Client: My target is dCTP deaminase from the TACK group: MILSKPDILKLIKEGLLKIDPISDDTIRENGLDLRLGRGVGRLKNLSDRVFEPNYSRVEDFYVIEDVESFILNPCEVVLIHTLEYIELPNDIVGLINLRSSYARIGLSLPPTIVDAGFKGELTLQIRGGSYPIKLTVGERMIHLILVKASSPTMEYSGKYIGQRGITLPRFSK
My starting design is a 67-residue minibinder: NTEAFFNYAYSILTSAKSDEEFARYARDFYARAERLYEEARERGDEAAMRSYENGMRDLEELLALLQ

The predicted pose of the binder on its target:
């Protein structure tokens, strides 16, 4: 069951869904519009290196920047994060998409699921399209669909709980 | 600014311990938003006007949930 605005407002009233900060255009009819945060994770140009999950030092492959805006070059892959910190109830799963305006200009975001009970800022990947695109902190780029799970999950204890800013991927516990 | 107003409003609303207290807070923030809307209108700040209108509509929806 996808949550609509009345369902979302009810969860906020009950203290089961947290969003910080919140604005007048965060809560939409069928989800949340989330904004671009200041952190950008760029891939280093290490053409002579092979990334091996579970063996490579992940931080060796990224440069984390704190910016007010950046140019996303064609086909470039970066990590971004949401400006908003969220907490989901243990029976609500998140599905992440780009807002359609950003998808229509050629940006892409791979399918990303937010586990029920997640607490933190979301770190997401985006890929550039055909032209350089300037992206600015605070742009409403992300649409989060909230879906009720058929059963509540146990407390979220995954490797990304409570994350803020750009959280680099982890391949071991 | 309008984001600071709504962020504070929601923090207070979520602190309510009863539907009666929640309704009281929601009505108070609605009244505050009305005044801020009029101030924005007097200075010609249409973006702020839209923000306060949107927030007031959401507060009405929250009140409607209490039936």
């Amino acid at each position: 069951m996808i949550l609509s605005k009345p369902d979302i407002l009810k969860l906020i009233k009950e203290g089961l869904l947290k969003i910080d900060p919140i604005s007048d255009d965060t809560i939409r009819e069928n989800g949340l519009d989330l904004r671009l945060g200041r952190g950008v994770g760029r891939l280093k140009n290490l053409s002579d290196r092979v990334f091996e999950p579970n063996y490579s030092r992940v931080e060796d492959f990224y440069v984390i920047e704190d910016v007010e805006s950046f140019i996303l070059n064609p086909c470039e892959v970066v990590l971004i994060h949401t400006l908003e910190y969220i907490e989901l109830p243990n029976d609500i799963v998140g599905l992440i998409n780009l807002r359609s305006s950003y998808a229509r200009i050629g940006l892409s975001l791979p399918p990303t699921i937010v586990d029920a009970g997640f607490k933190g800022e979301l770190t997401l990947q985006i890929r550039g399209g055909s032209y350089p695109i300037k992206l600015t902190v605070g742009e409403r780029m992300i649409h989060l669909i909230l879906v009720k799970a058929s059963s509540p999950t146990m407390e979220y204890s995954g490797k990304y709980i409570g994350q803020r800013g750009i959280t680099l991927p982890r391949f071991s516990k | 600014n309008t984001e600071a107003f709504f962020n504070y409003a929601y923090s207070i609303l979520t602190s309510a311990k009863s539907d009666e207290e929640f309704a009281r807070y929601a009505r108070d923030f609605y009244a505050r938003a009305e005044r801020l809307y009029e101030e924005a209108r007097e200075r010609g700040d249409e973006a702020a006007m839209r923000s306060y209108e949107n927030g007031m509509r959401d507060l009405e929806e929250l009140l409607a949930l209490l039936q």
Where does it sit?

Consultant: Its three helices meet a site formed by the target's helical K5, P6, L9, K10, I12 and K13, strand residues D20 and R35, and the loop from P21 to D24. All structures and binding effects here come from computation, not measurement.

Client: The first round is D19Y, in helix 2, where the aspartate forms a salt bridge with target K13. I only have budget for improvements. Does it qualify?

Consultant: It doesn't; predicted binding goes down. No reliable pose emerges, but losing the charge pair is a plausible cause.

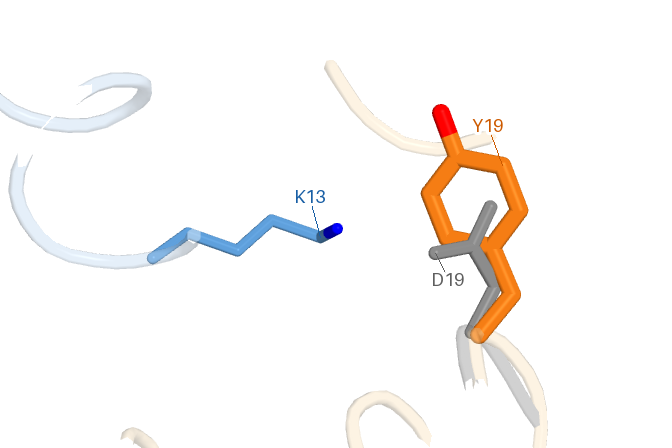
D19Y is overlaid on the earlier pose near target K13, with the old side chain gray, the new one orange and target residues blue. The close-ups each come from a single predicted structure, whose polar contacts are dashed; the description keeps to bonds found in a majority of the models.

Client: Binder S51, in helix 3, touches and hydrogen-bonds to target D24. Does binding get worse or better with S51T?

Consultant: Worse, the prediction says. The binder's placement becomes uncertain. Threonine keeps the hydroxyl, so its extra methyl may be the problem.

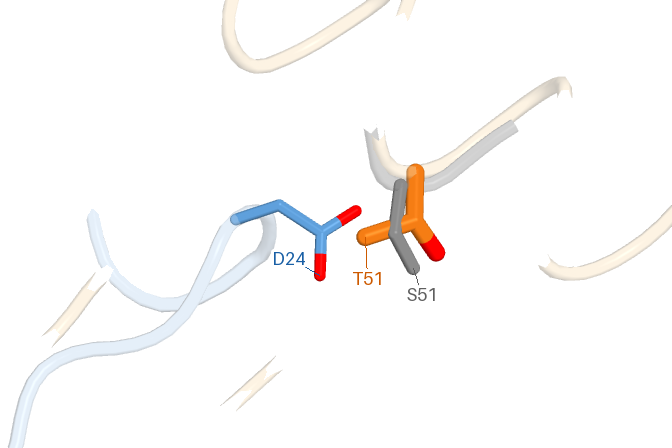
S51T is shown beside target D24.

Client: D58N removes a salt bridge between helix 3 and target K5. Is it enhancing, neutral or detrimental?

Consultant: Enhancing, as modelled, and this becomes the best design so far. N58 hydrogen-bonds to target K5, while binder E61 gains packing and a salt bridge with that lysine. An amide and an acid may suit K5 better than two neighboring acids.

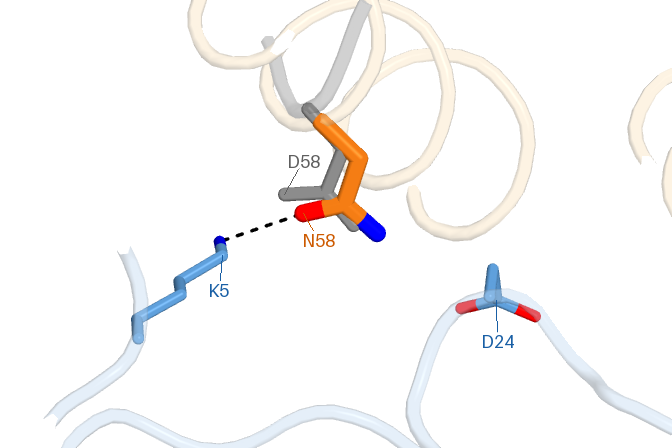
D58N is shown with target K5 and D24.

Client: Binder T14, in helix 1, just grazes target I12. What does T14S do to the strength of the complex?

Consultant: It is predicted to weaken it, so T14 stays. Serine makes no lasting contact, and binder N7 loses its packing against target I22. The threonine methyl may help seat this helix.

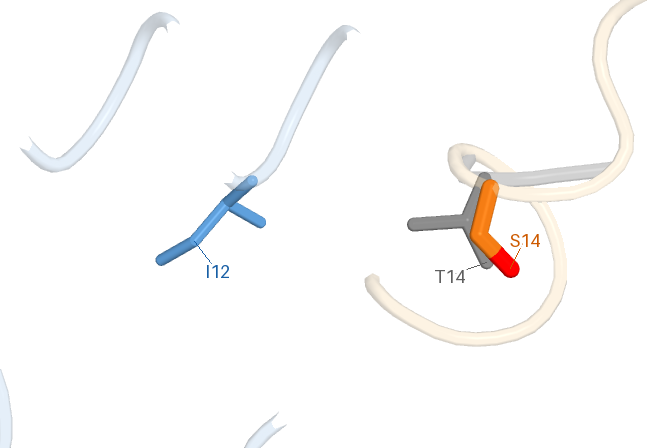
T14S is shown near target I12.

Client: With N58 in place, binder D19 still pairs with target K13. Does D19Y earn my budget on this background?

Consultant: It doesn't; computed binding falls sharply. Again there is no dependable pose, which suggests the charge pair matters.

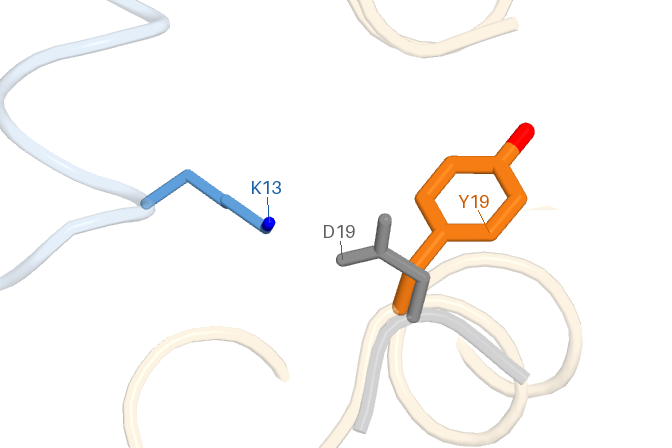
D19Y is shown beside target K13.

Client: Binder L62, in helix 3, rests against target L9. Is L62K worse or better?

Consultant: Far worse, by prediction, with no settled placement. A charge probably fits poorly against this hydrophobic patch.

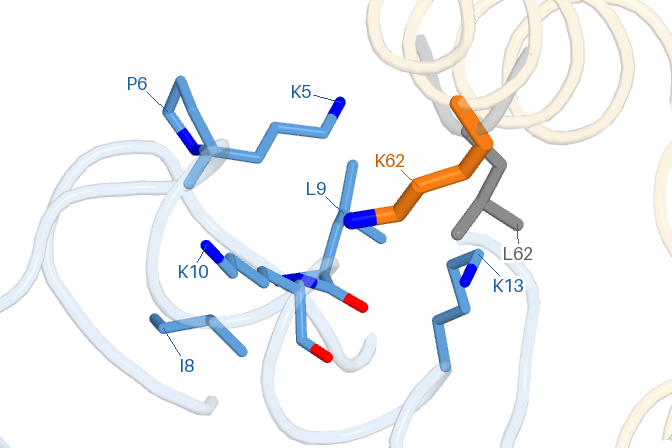
L62K is overlaid on the earlier pose near target K5, P6, I8, L9, K10 and K13.

Client: How would you classify L62F, at that same contact with target L9?

Consultant: Strongly enhancing in the model, so it joins D58N in the best design so far. F62 reaches target L9, I12 and K13. The ring's broader coverage seems to outweigh two lost contacts, binder Y10 with target I12 and binder E61 with target L9.

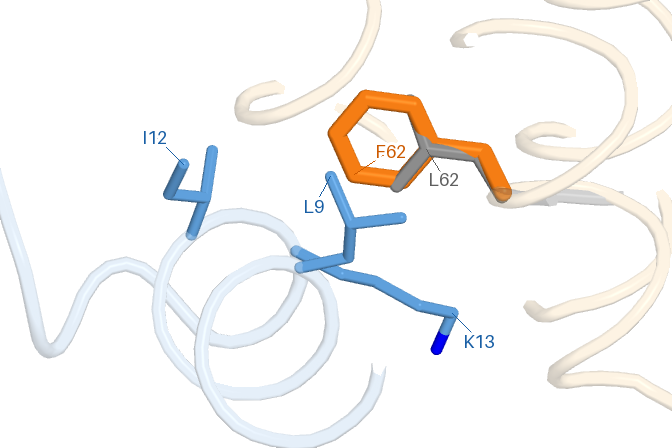
L62F is shown with target L9, I12 and K13.

Client: Binder E3, in helix 1, forms a salt bridge with target R35. What does E3D do to the complex?

Consultant: Nothing notable is predicted, so E3 stays. D3 keeps the bridge, which may be what counts, though it sits near the like charge of target D24. Binder N7 stops packing against target I22, and binder F62 against target K13.

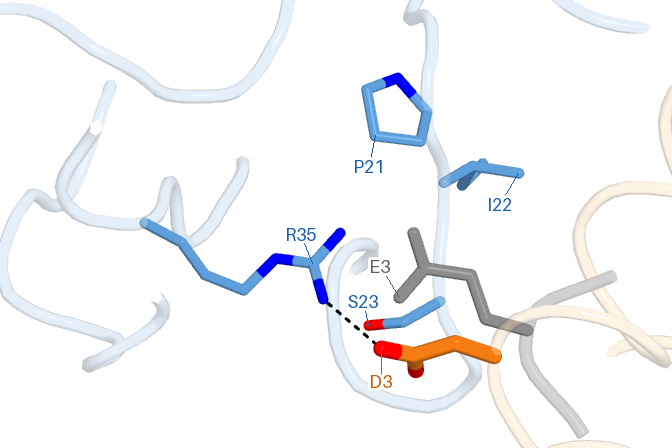
E3D is shown with target P21, I22, S23 and R35.

Client: Binder E61, in helix 3, lies against target K5 and pairs with its charge, but is also near the target's acidic E29. Does E61R qualify?

Consultant: It doesn't; expected binding drops steeply, with no trustworthy pose. Repulsion from K5 probably outweighs any attraction to E29.

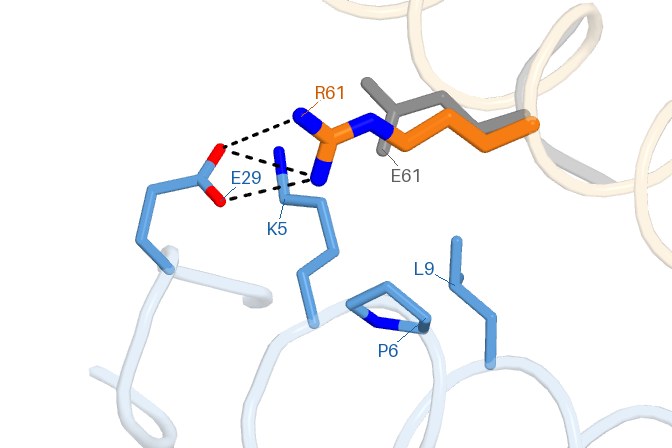
E61R is shown with target K5, P6, L9 and E29.

Client: Binder L36, in helix 2, has no persistent target contact. Is L36A worse or better?

Consultant: Most likely neither, going by the prediction, so L36 stays. Alanine also makes no steady contact. Binder F62 loses touch with target K13, apparently at little cost.

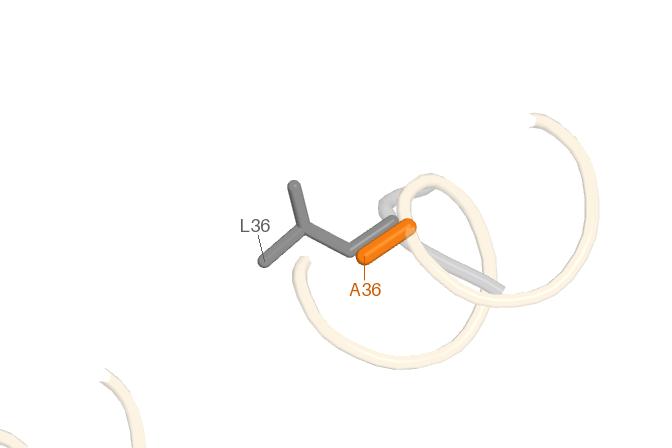
L36A is shown with no target residue close enough to draw.

Client: Binder F62 covers target L9, I12 and K13. How do you classify F62P?

Consultant: Severely detrimental, as computed. The pose is unresolved, but proline removes the ring and probably disrupts helix 3.

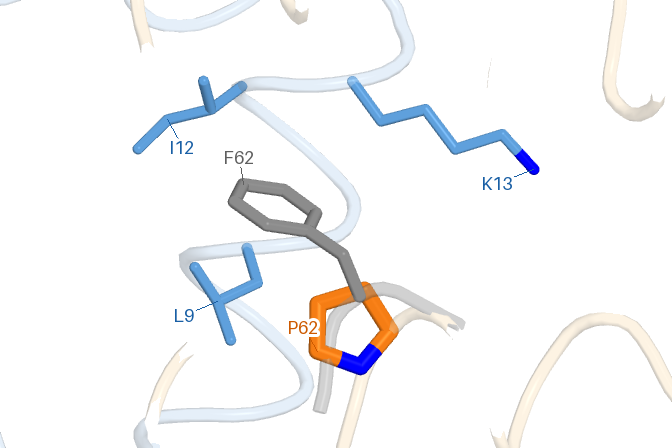
F62P is shown with target L9, I12 and K13.

Client: E61L replaces the glutamate paired with target K5. What does it do to the complex?

Consultant: It weakens it greatly in the model. Leucine touches target K5 and L9, and binder Y10 reaches target I27, but that packing apparently cannot replace the salt bridge.

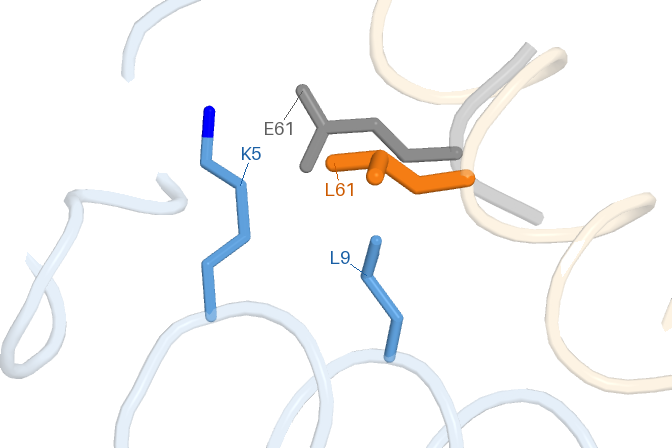
E61L is shown with target K5 and L9.

Client: Binder N58 hydrogen-bonds to target K5. Does the reversal, N58D, qualify?

Consultant: It doesn't; predicted binding goes down. The salt bridge to K5 returns, and binder Y10 gains target I12 and I27, so the contacts don't explain the decline. Crowding of negative charge near binder E61 is one possibility.

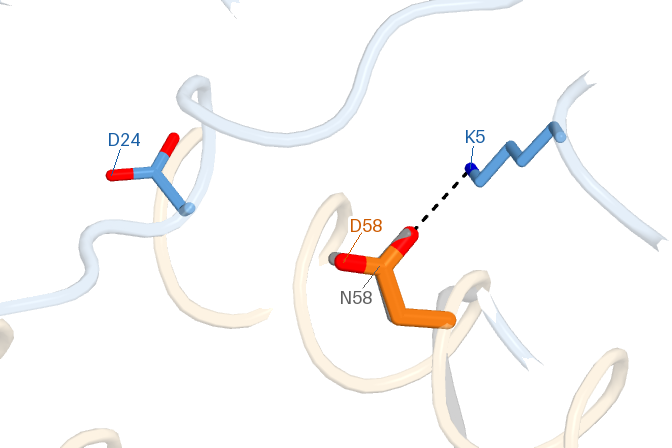
N58D is shown with target K5 and D24.

Client: E61Y puts a ring where the glutamate pairs with target K5. Worse or better?

Consultant: Much worse is the prediction. Tyrosine lies against target K5, P6 and L9, while binder N7 loses packing with target I22, and binder F62 with target I12. As with leucine, the missing negative charge is the likely cost.

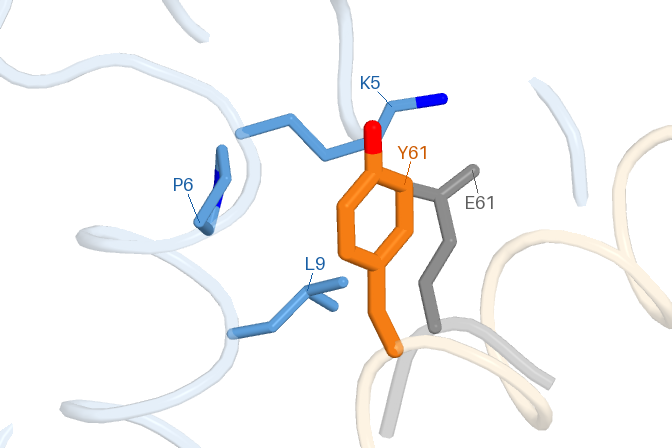
E61Y is shown with target K5, P6 and L9.

Client: E61D shortens that same side chain, which pairs with target K5 near target E29. How do you classify it?

Consultant: Enhancing, as computed, and it joins D58N+L62F in the best design so far. D61 keeps the packing and salt bridge with K5 and is no longer close to E29, which plausibly eases repulsion. Binder E3 also gains contact with target I22 and S23.

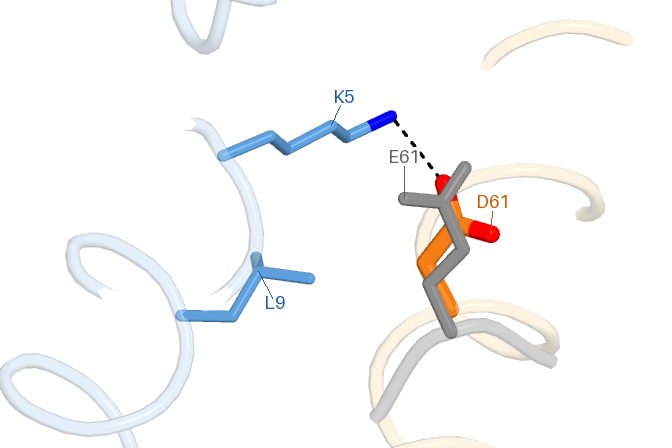
E61D is shown with target K5 and L9.

Client: Binder N7, in helix 1, nestles against target P21 and I22 and hydrogen-bonds to the I22 backbone. What does N7T do to the complex?

Consultant: It is expected to weaken it greatly. T7 keeps the hydrogen bond but loses the packing. Binder E3 also loses target I22 and S23, though binder F6 gains target D24. Branched threonine probably fits this loop less well.

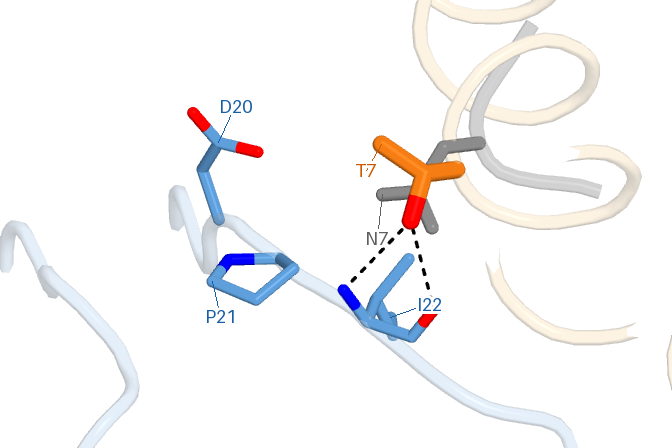
N7T is shown with target D20, P21 and I22.

Client: Binder F62 now contacts target L9 and I12. Is F62W worth my budget?

Consultant: It isn't; modelled binding falls sharply. Tryptophan keeps both contacts and adds a hydrogen bond to the L9 backbone. However, binder E3, N7 and D61 lose packing with target S23, I22 and K5, respectively. The larger ring may shift the whole binder.

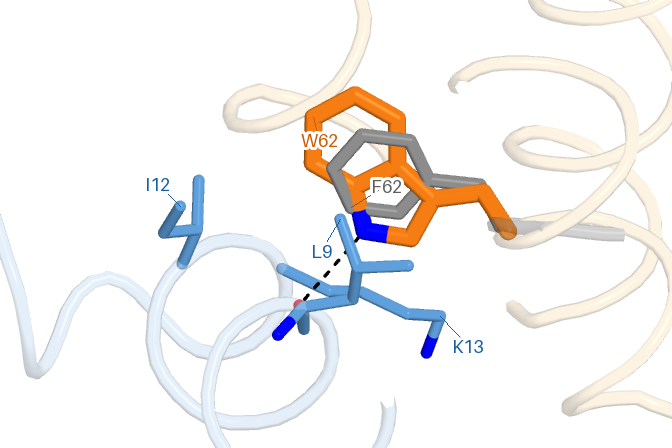
F62W is shown with target L9, I12 and K13.

Client: Binder T14 now sits against target I12. Is T14S worse or better in this round?

Consultant: Worse, by prediction. Serine only brushes I12, and binder E3 loses target S23. The methyl again seems useful.

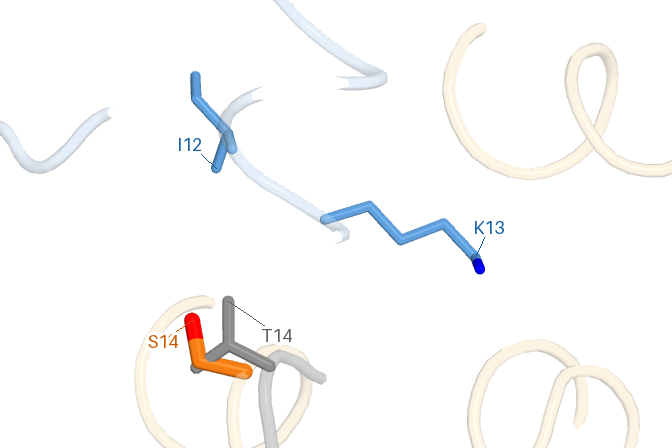
T14S is shown with target I12 and K13.

Client: Which design comes out best overall?

Consultant: D58N+E61D+L62F, which has a confidently modelled interface and is predicted to bind far better than the start. Its sequence is: NTEAFFNYAYSILTSAKSDEEFARYARDFYARAERLYEEARERGDEAAMRSYENGMRNLEDFLALLQ

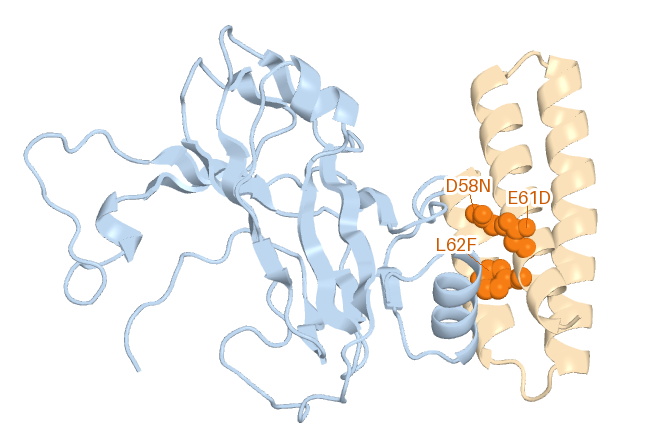
The whole final complex shows the target in pale blue, the binder in pale orange and the changed side chains as orange spheres.

Client: So what does this target want from a binder?

Consultant: Along the target's helix, the predictions favor phenylalanine at binder position 62 against L9 and I12, and a neutral amide at 58 with a short acid at 61 for K5. They also favor keeping binder T14 against target I12 and binder D19 paired with target K13.

Around the target's loop, they favor asparagine at binder position 7 for P21 and I22, and serine at 51 for D24. Either acid at position 3 serves target R35. Binder Y10, F22, N54 and L65 also line the interface, but no edit tests them.

They disfavor lysine, proline or tryptophan at 62, losing the acid at 61 or 19, restoring it at 58, threonine at 7 or 51, and serine at 14. Matching size and charge appears to matter more than adding contacts.